Substitutions in a nanobody against a LuxR-family regulator

Target, a LuxR-family regulatory protein from Actinomycetes, or possibly one domain of it: MRAAAHGDALIEPSITRRLVEQFAAAEAPPGVPGAMAGLTDREREVLRLVARGLSNAEIAAEMTVAATTVKTHVARILAKLGVRDRVQAVVLAYETGFVTRSR

Starting nanobody: EVQLLESGGGLVQPGGSLRLSCAASGRTFSISDMGWFRQAPGKGREFVATIRVRFGTTYYGDSVKGRFTISRDNSKNTAYLQMNSLRAEDTAVYYCAANTRFPLFVSEEESYDYWGQGTQVTVSS

Here is the predicted structure of the unmutated complex.
Amino acid sequence: MRAAAHGDALIEPSITRRLVEQFAAAEAPPGVPGAMAGLTDREREVLRLVARGLSNAEIAAEMTVAATTVKTHVARILAKLGVRDRVQAVVLAYETGFVTRSR
Amino acid sequence: EVQLLESGGGLVQPGGSLRLSCAASGRTFSISDMGWFRQAPGKGREFVATIRVRFGTTYYGDSVKGRFTISRDNSKNTAYLQMNSLRAEDTAVYYCAANTRFPLFVSEEESYDYWGQGTQVTVSS
């Protein structure tokens, strides 16, 4: 798995490795956490794409929406999850099992 | 600000069990993670366990995995550490720790901004 949470920035490989190791050690409760359940369908779709490492521009293209719309969705996701940035949202998405490791 | 108060420490025989509690007060709505570190005499603080409060994800230090269980009671803003199969090497002062920043790495002492005063756990026959 690549920690491509920064669609607009590179993450150092040693940080990526440490994050992957931490995700593997996480013990998540069954089911979707309540805060994740509060995301709309649109917001869940955006979060999945963010976790796959897409930039806001790439997400906008994928969803056929304006980049400003993606920026708004990302801001709302961060607020609902109680995190301050994109990397934190990705960490949460993986460690709770919202997205699964694919490689 | 967040204040943390540990309780539940004491003297126990090897193989025994103890349950530690950490009650949080103050701006508790802002807490992202609650956990435990321990410090044996002459050693640095060692990561024991942490729970992502809002999401329930838990992490354990290698030396305690399988023997200790961290949990929380959201209604009381209290984290618990159930310690089973205690050994002499578990003897230490146990510190509750919390942060409000959702740090990327949960096992690092520097990830925690708020600390309790500690509670002594002694495992001796």

The site spans target helices bearing Ile15, Arg18, Leu19, Gln22 and Val87 to Thr96, plus loops around Glu27 and Val83. The nanobody meets it mainly through CDR2 (around positions 52 to 59) and CDR3 (around 101 to 108), numbered sequentially along the chain. Structures and binding changes alike are computed, not measured, and reflect how a model judges each variant's interface. Every substitution is in the nanobody, and the parent is the best design so far.

1. This variant changes arginine 52 to serine, phenylalanine 55 to arginine and tyrosine 59 to phenylalanine. Arg52 forms a salt bridge with the target's Glu95, Tyr59 hydrogen-bonds to the same glutamate, and Phe55 lies against target residues including Leu81 and Leu92. Is it predicted to bind more strongly than the parent, or more weakly? Far more weakly. No reliable pose emerges, but losing both polar partners of Glu95 while putting a charge on a greasy patch could explain it.

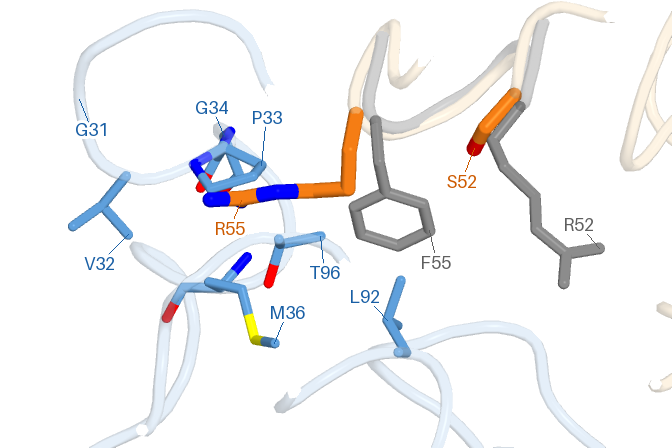
Phenylalanine 55 to arginine and arginine 52 to serine, overlaid on the parent's pose near target Pro33, Leu92 and Thr96, with old side chains gray, new ones orange and target residues blue. Only one of the repeated predictions is pictured each time, with dashes for its possible hydrogen bonds; the text follows the consensus of the predictions, so the two can differ.

2. Next come threonine 57 to glutamate, threonine 58 to isoleucine and glutamate 108 to tyrosine. Thr57 touches the target's Ala26 and Glu95, Thr58 hydrogen-bonds to its Glu27 backbone, and Glu108 pairs with its Arg18. Can this variant out-bind the parent in the prediction? No, it falls short. Its placement is uncertain, though it plausibly suffers from losing a salt bridge and setting an acid beside Glu95.

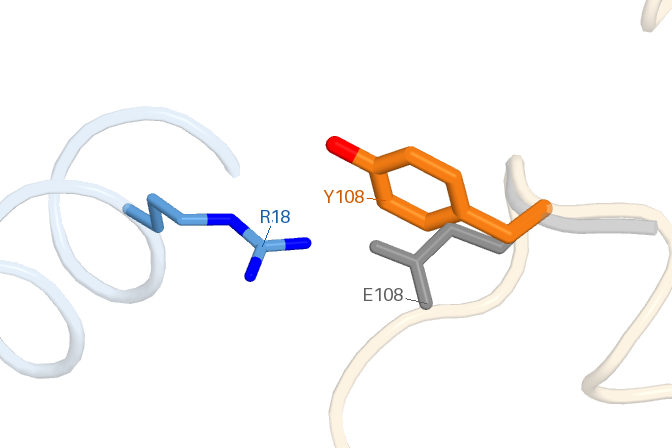
Glutamate 108 to tyrosine, overlaid on the parent's pose beside target Arg18.

3. Here the substitutions are phenylalanine 55 to tryptophan, threonine 57 to tryptophan and phenylalanine 105 to histidine. Phe55 and Thr57 sit by the target's Leu92 and Glu95 respectively, while Phe105 covers its Ile15, Arg18 and Leu19. Do they compromise predicted binding? Yes, severely. The new contacts are unresolved; two tryptophans may crowd CDR2, and histidine may be too polar for its patch.

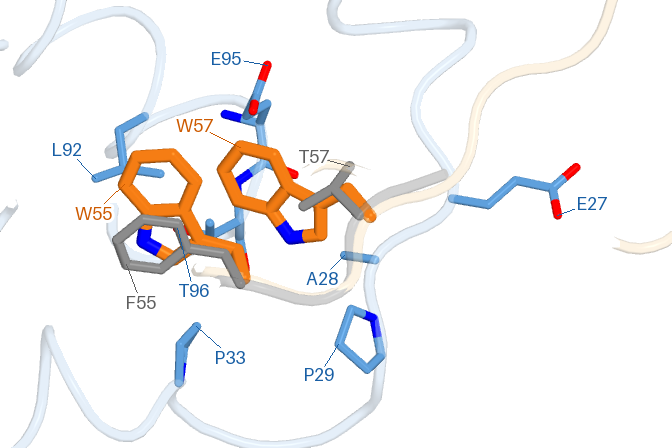
Phenylalanine 55 and threonine 57 to tryptophan, overlaid on the parent's pose near target Pro29, Leu92 and Glu95.

4. Changing phenylalanine 105 to aspartate replaces only the ring lying on the target's Ile15, Arg18 and Leu19. Is the predicted result better, worse or a tie? Much worse, with no dependable pose. Although aspartate might pair with Arg18, it probably cannot make up for the lost hydrophobic cover.

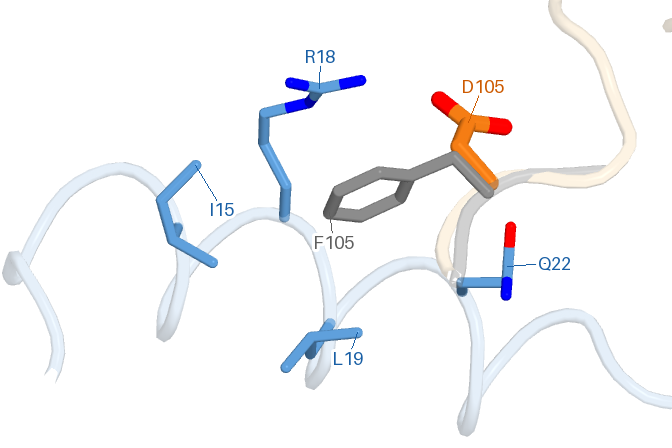
Phenylalanine 105 to aspartate, overlaid on the parent's pose among target Ile15, Arg18, Leu19 and Gln22.

5. Now take arginine 54 to glutamate, threonine 58 to leucine and tyrosine 59 to arginine. Arg54 and Thr58 hydrogen-bond to the target backbone at Leu81 and Glu27 respectively, and Tyr59 rests on its Gln22, Ala25 and Ala26. Which describes the modelled variant, a stronger binder or a weaker one? A much weaker one. Its position on the target is unclear, but glutamate cannot donate arginine's hydrogen bond, and losing the tyrosine ring may add to the cost.

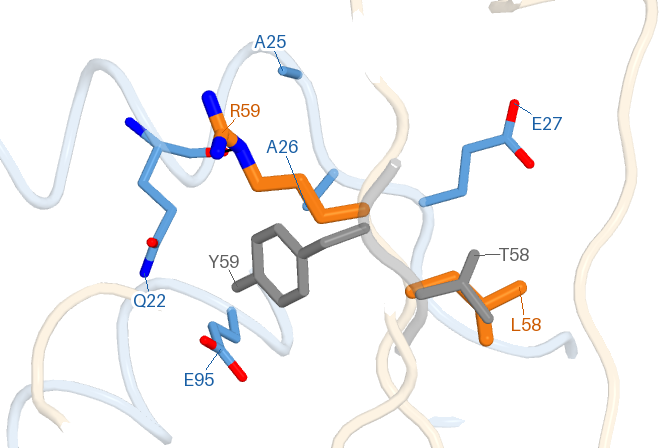
Tyrosine 59 to arginine and threonine 58 to leucine, with target Gln22, Ala26, Glu27 and Glu95.

6. This variant combines arginine 52 to glycine, tyrosine 59 to serine and phenylalanine 102 to leucine. Arg52 and Tyr59 hold the target's Glu95, and Phe102 nestles among its Val83, Gln88, Val91 and Leu92. Is it expected to out-bind the parent? No, it falls far short. The model settles on no convincing arrangement. All three residues shrink, probably leaving gaps and depriving Glu95 of its partners.

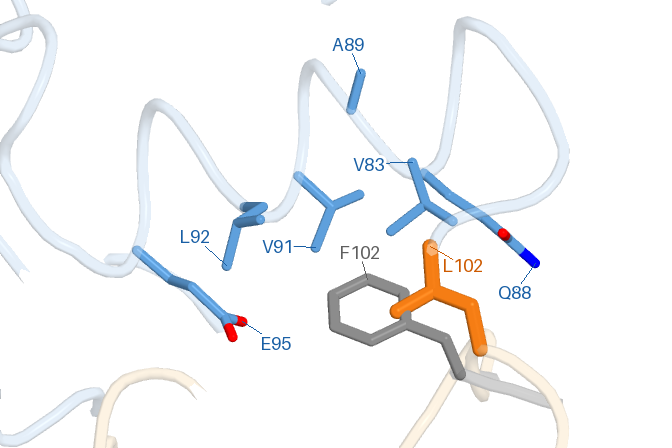
Phenylalanine 102 to leucine, overlaid on the parent's pose among target Val83, Gln88, Val91 and Leu92.

7. Glycine 56 to alanine adds a methyl group where CDR2 only grazes the target's Glu27 and Pro29. Does it compromise computed binding? Yes, it does. The pose is uncertain, and such slight contacts do not explain the loss. The loop may need a backbone shape that glycine adopts more easily.

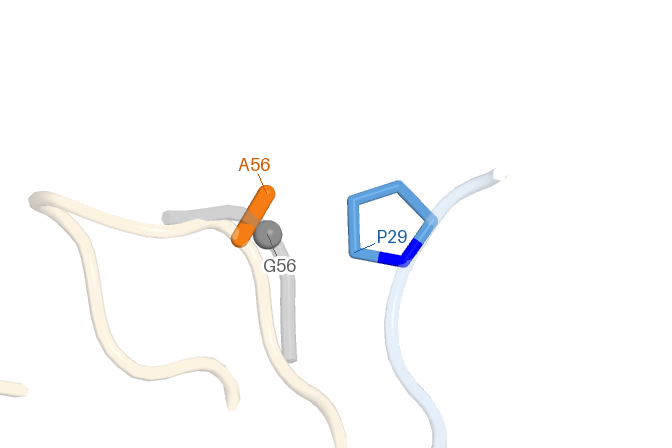
Glycine 56 to alanine beside target Pro29.

8. Consider threonine 58 to leucine, tyrosine 59 to histidine and leucine 104 to asparagine. Thr58 bonds to the target's Glu27, Tyr59 reaches its Glu95, and Leu104 leans on its Val87 and Gln88. Is the prediction better, worse or level? Far worse. No trustworthy contacts are available, but histidine may not reach Glu95, and asparagine offers Val87 a poor hydrophobic partner.

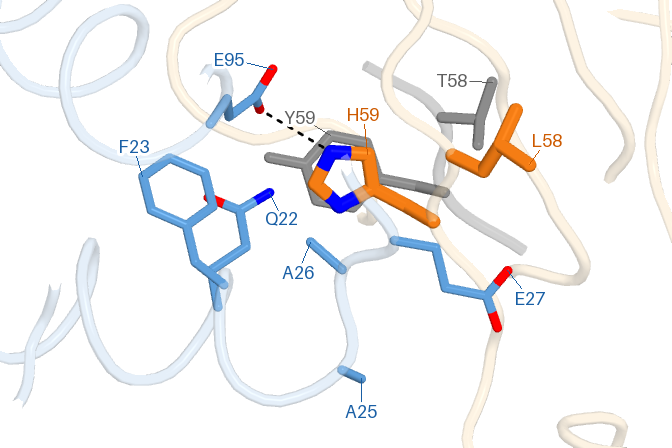
Tyrosine 59 to histidine and threonine 58 to leucine, with target Gln22, Ala26, Glu27 and Glu95.

9. Phenylalanine 105 to arginine again replaces the ring on the target's Ile15, Arg18 and Leu19. Should we expect a stronger binder or a weaker one? A far weaker one, which the model cannot place securely. Repulsion from Arg18 may contribute, but since both charges fare badly here, the simpler inference is that the patch prefers a nonpolar partner.

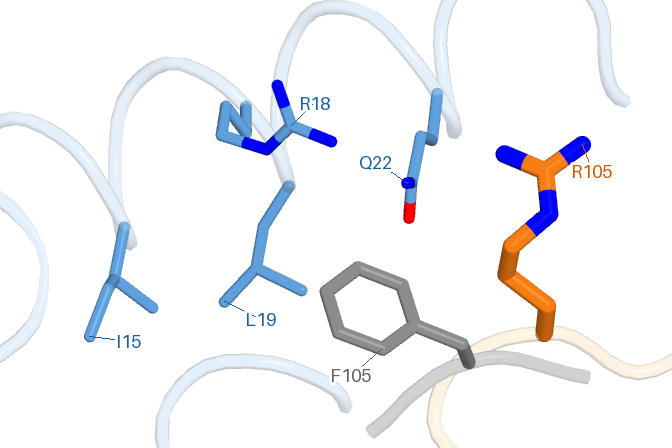
Phenylalanine 105 to arginine among target Ile15, Arg18, Leu19 and Gln22.

10. The next substitutions are threonine 58 to leucine, phenylalanine 105 to methionine and valine 106 to isoleucine. Thr58 bonds to the target's Glu27, Phe105 covers the patch around its Leu19, and the Val106 backbone bonds to its Gln22. Can the modelled variant out-bind the parent? No, it falls short. With the pose in doubt and the CDR3 changes fairly conservative, no cause stands out.

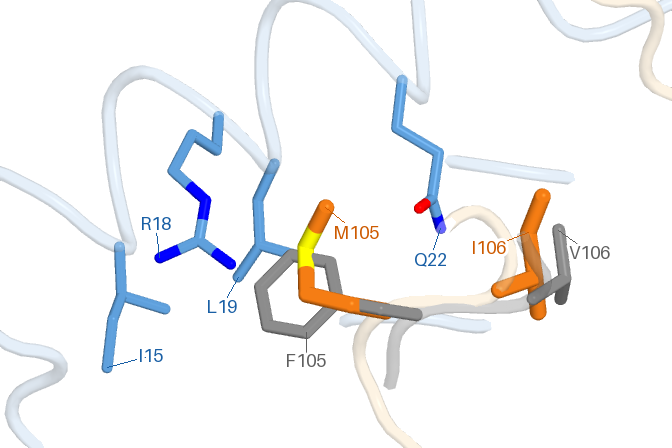
Phenylalanine 105 to methionine and valine 106 to isoleucine, with target Ile15, Arg18, Leu19 and Gln22.

11. Here we have glycine 56 to methionine, arginine 101 to tryptophan and valine 106 to histidine. Gly56 skims the target's Pro29, the Arg101 backbone bonds to its Arg84 and Gln88, and the Val106 backbone bonds to its Gln22. Is predicted binding compromised? Yes, greatly, and the binding geometry is unresolved. Backbone bonds depend on loop shape, which these bulkier residues may disturb.

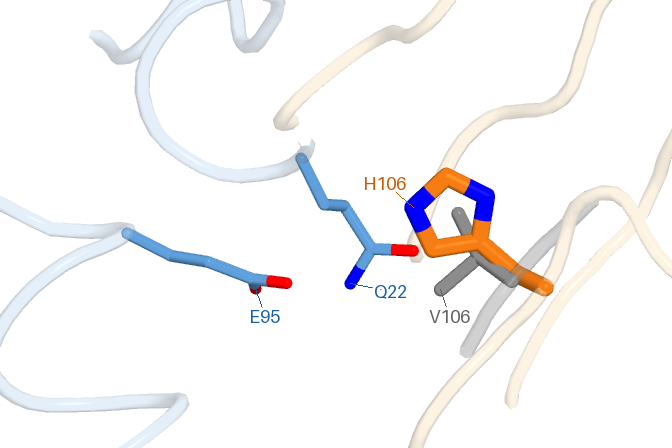
Valine 106 to histidine, with target Gln22 and Glu95.

12. This variant carries glycine 56 to alanine, threonine 57 to proline and leucine 104 to phenylalanine. Gly56 lies near the target's Pro29, Thr57 against its Ala26 and Glu95, and Leu104 against its Val87 and Gln88. Does the model call it better, worse or a tie? Worse, without a firm pose. Ala56 is already unfavorable alone, so this says little about the other two substitutions.

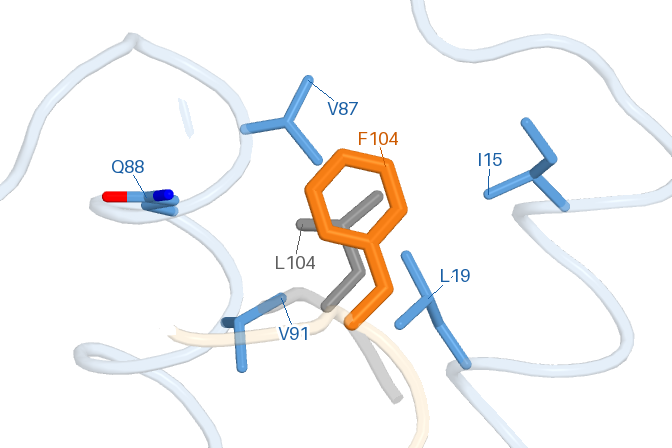
Leucine 104 to phenylalanine among target Leu19, Val87, Gln88 and Val91.

13. Now try phenylalanine 55 to methionine, threonine 58 to histidine and phenylalanine 105 to tryptophan. The two rings cover the target patches around Leu92 and Leu19 respectively, and Thr58 bonds to its Glu27. Is the predicted binder stronger or weaker? Weaker. Its contacts cannot be read reliably. Both patches keep hydrophobic partners, so shape may be at issue, though His58 could also be responsible.

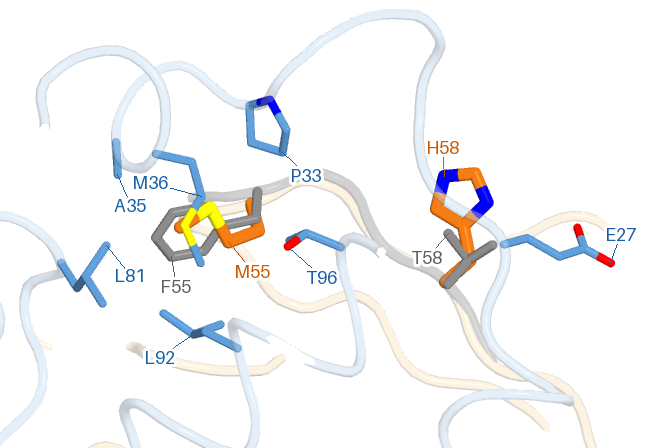
Phenylalanine 55 to methionine and threonine 58 to histidine, with target Glu27, Ala35, Leu81 and Leu92.

14. Threonine 57 to valine swaps a hydroxyl for a methyl in the residue touching the target's Ala26 and Glu95. Can it out-bind the parent in the prediction? Yes, by a wide margin, and it becomes the new parent. Val57 contacts the target's Ala28, Glu95 and Thr96, while the nanobody's Phe55 loses its contact with Thr96. Valine keeps threonine's compact, branched shape, and probably fits this niche without the cost of burying a hydroxyl.

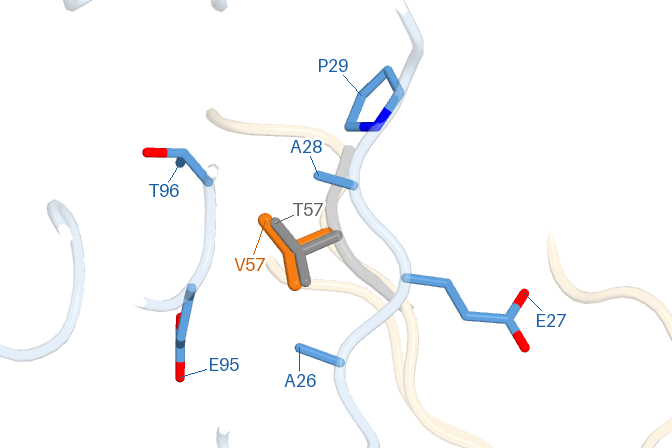
Threonine 57 to valine among target Ala26, Ala28, Glu95 and Thr96.

15. This variant adds phenylalanine 55 to tyrosine, threonine 58 to leucine and phenylalanine 105 to leucine. In the parent, Phe55 rests on the target's Ala35 and Leu92, Thr58 bonds to its Glu27 backbone, and Phe105 covers its Ile15, Arg18 and Leu19. Do these compromise predicted binding? No, they improve it, and all three are carried forward. Tyr55 keeps its packing and gains a hydrogen bond to the target's Leu81 backbone. Leu58 gives up the side-chain bond to Glu27 but keeps the one between backbones, and Leu105 still covers Arg18 and Leu19. The tyrosine's new bond is a plausible source of the gain, but no substitution is isolated.

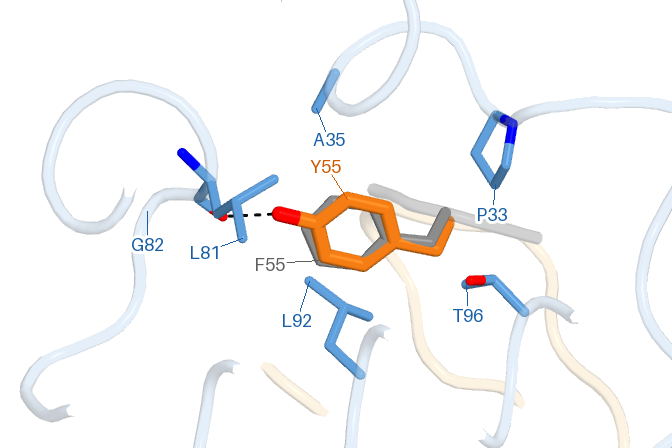
Phenylalanine 55 to tyrosine, with target Ala35, Leu81, Gly82 and Leu92.

16. Leucine 104 to isoleucine alters a residue that now touches the target's Leu19, Val87 and Gln88 and bonds through its backbone to Gln22. Is the computed result better, worse or a tie? About a tie, so the parent stays. Ile104 trades Gln88 for Val91 and keeps the rest, while the nanobody's Val106 gains packing against Gln22. The two isomers seem to fill this hydrophobic space about equally well.

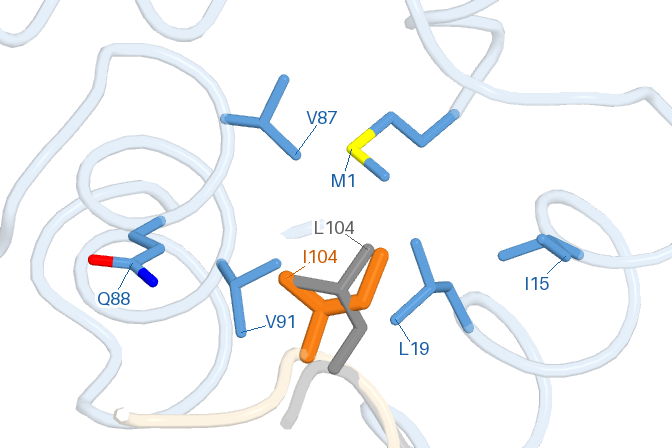
Leucine 104 to isoleucine among target Leu19, Val87, Gln88 and Val91.

17. Take tyrosine 55 to phenylalanine, leucine 104 to phenylalanine and valine 106 to glutamine. Tyr55 bonds to the target's Leu81 backbone, Leu104 touches its Leu19, Val87 and Gln88, and the backbones of Leu104 and Val106 bond to its Gln22. Is the variant predicted to be stronger or weaker? Far weaker. Phe55 touches Leu81 without the hydrogen bond, Phe104 trades Gln88 for Val91, and Gln106 adds a bond to Gln22. Elsewhere, the nanobody's Arg52, Val57 and Arg101 lose, respectively, packing on Glu95, packing on Ala28 and a backbone bond to Gln88. The bulkier CDR3 may shift the whole nanobody, though the blame cannot be apportioned.

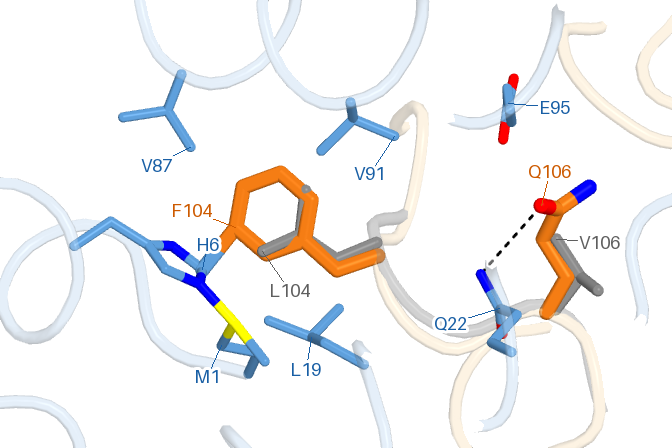
Leucine 104 to phenylalanine and valine 106 to glutamine, with target Leu19, Gln22, Val87 and Val91.

The best design is variant 15, carrying Tyr55, Val57, Leu58 and Leu105. It is predicted to bind far better than the starting nanobody, although its modelled interface is only moderately certain.

Final nanobody: EVQLLESGGGLVQPGGSLRLSCAASGRTFSISDMGWFRQAPGKGREFVATIRVRYGVLYYGDSVKGRFTISRDNSKNTAYLQMNSLRAEDTAVYYCAANTRFPLLVSEEESYDYWGQGTQVTVSS

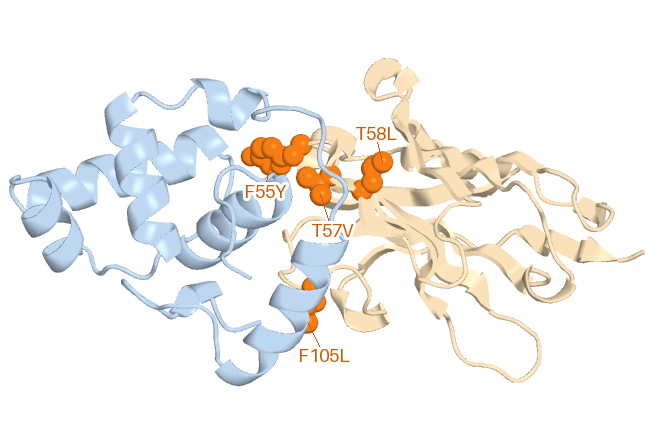
The final complex, with the target pale blue, the nanobody pale orange and the side chains that differ from the start as orange spheres.

Against this target, the predictions favor well-fitted hydrophobic side chains framed by polar anchors. In CDR2, the clearest preference is for valine at 57, against the target's Ala26, Ala28, Glu95 and Thr96. Tyrosine at 55 can both cover the target's Leu92 and bond to its Leu81 backbone, and position 58 accepts leucine while pairing with its Glu27 backbone. In CDR3, the favored design places Phe102 on the target's Val91 and Leu92, leucine at 104 (isoleucine does about as well) on its Leu19 and Val87, and a nonpolar residue at 105 on its Arg18 and Leu19.

The anchors are the nanobody's Arg52 and Tyr59 on the target's Glu95, its Glu108 on the target's Arg18, and CDR3 backbone bonds to the target's Gln22 and Gln88. These residues and Phe102 were changed only in combinations, so their individual worth is inferred. The predictions most directly disfavor either charge at 105 and even an alanine in place of Gly56. Less directly, they argue against stripping Glu95 of its partners or adding bulk at 57, 104 and 106.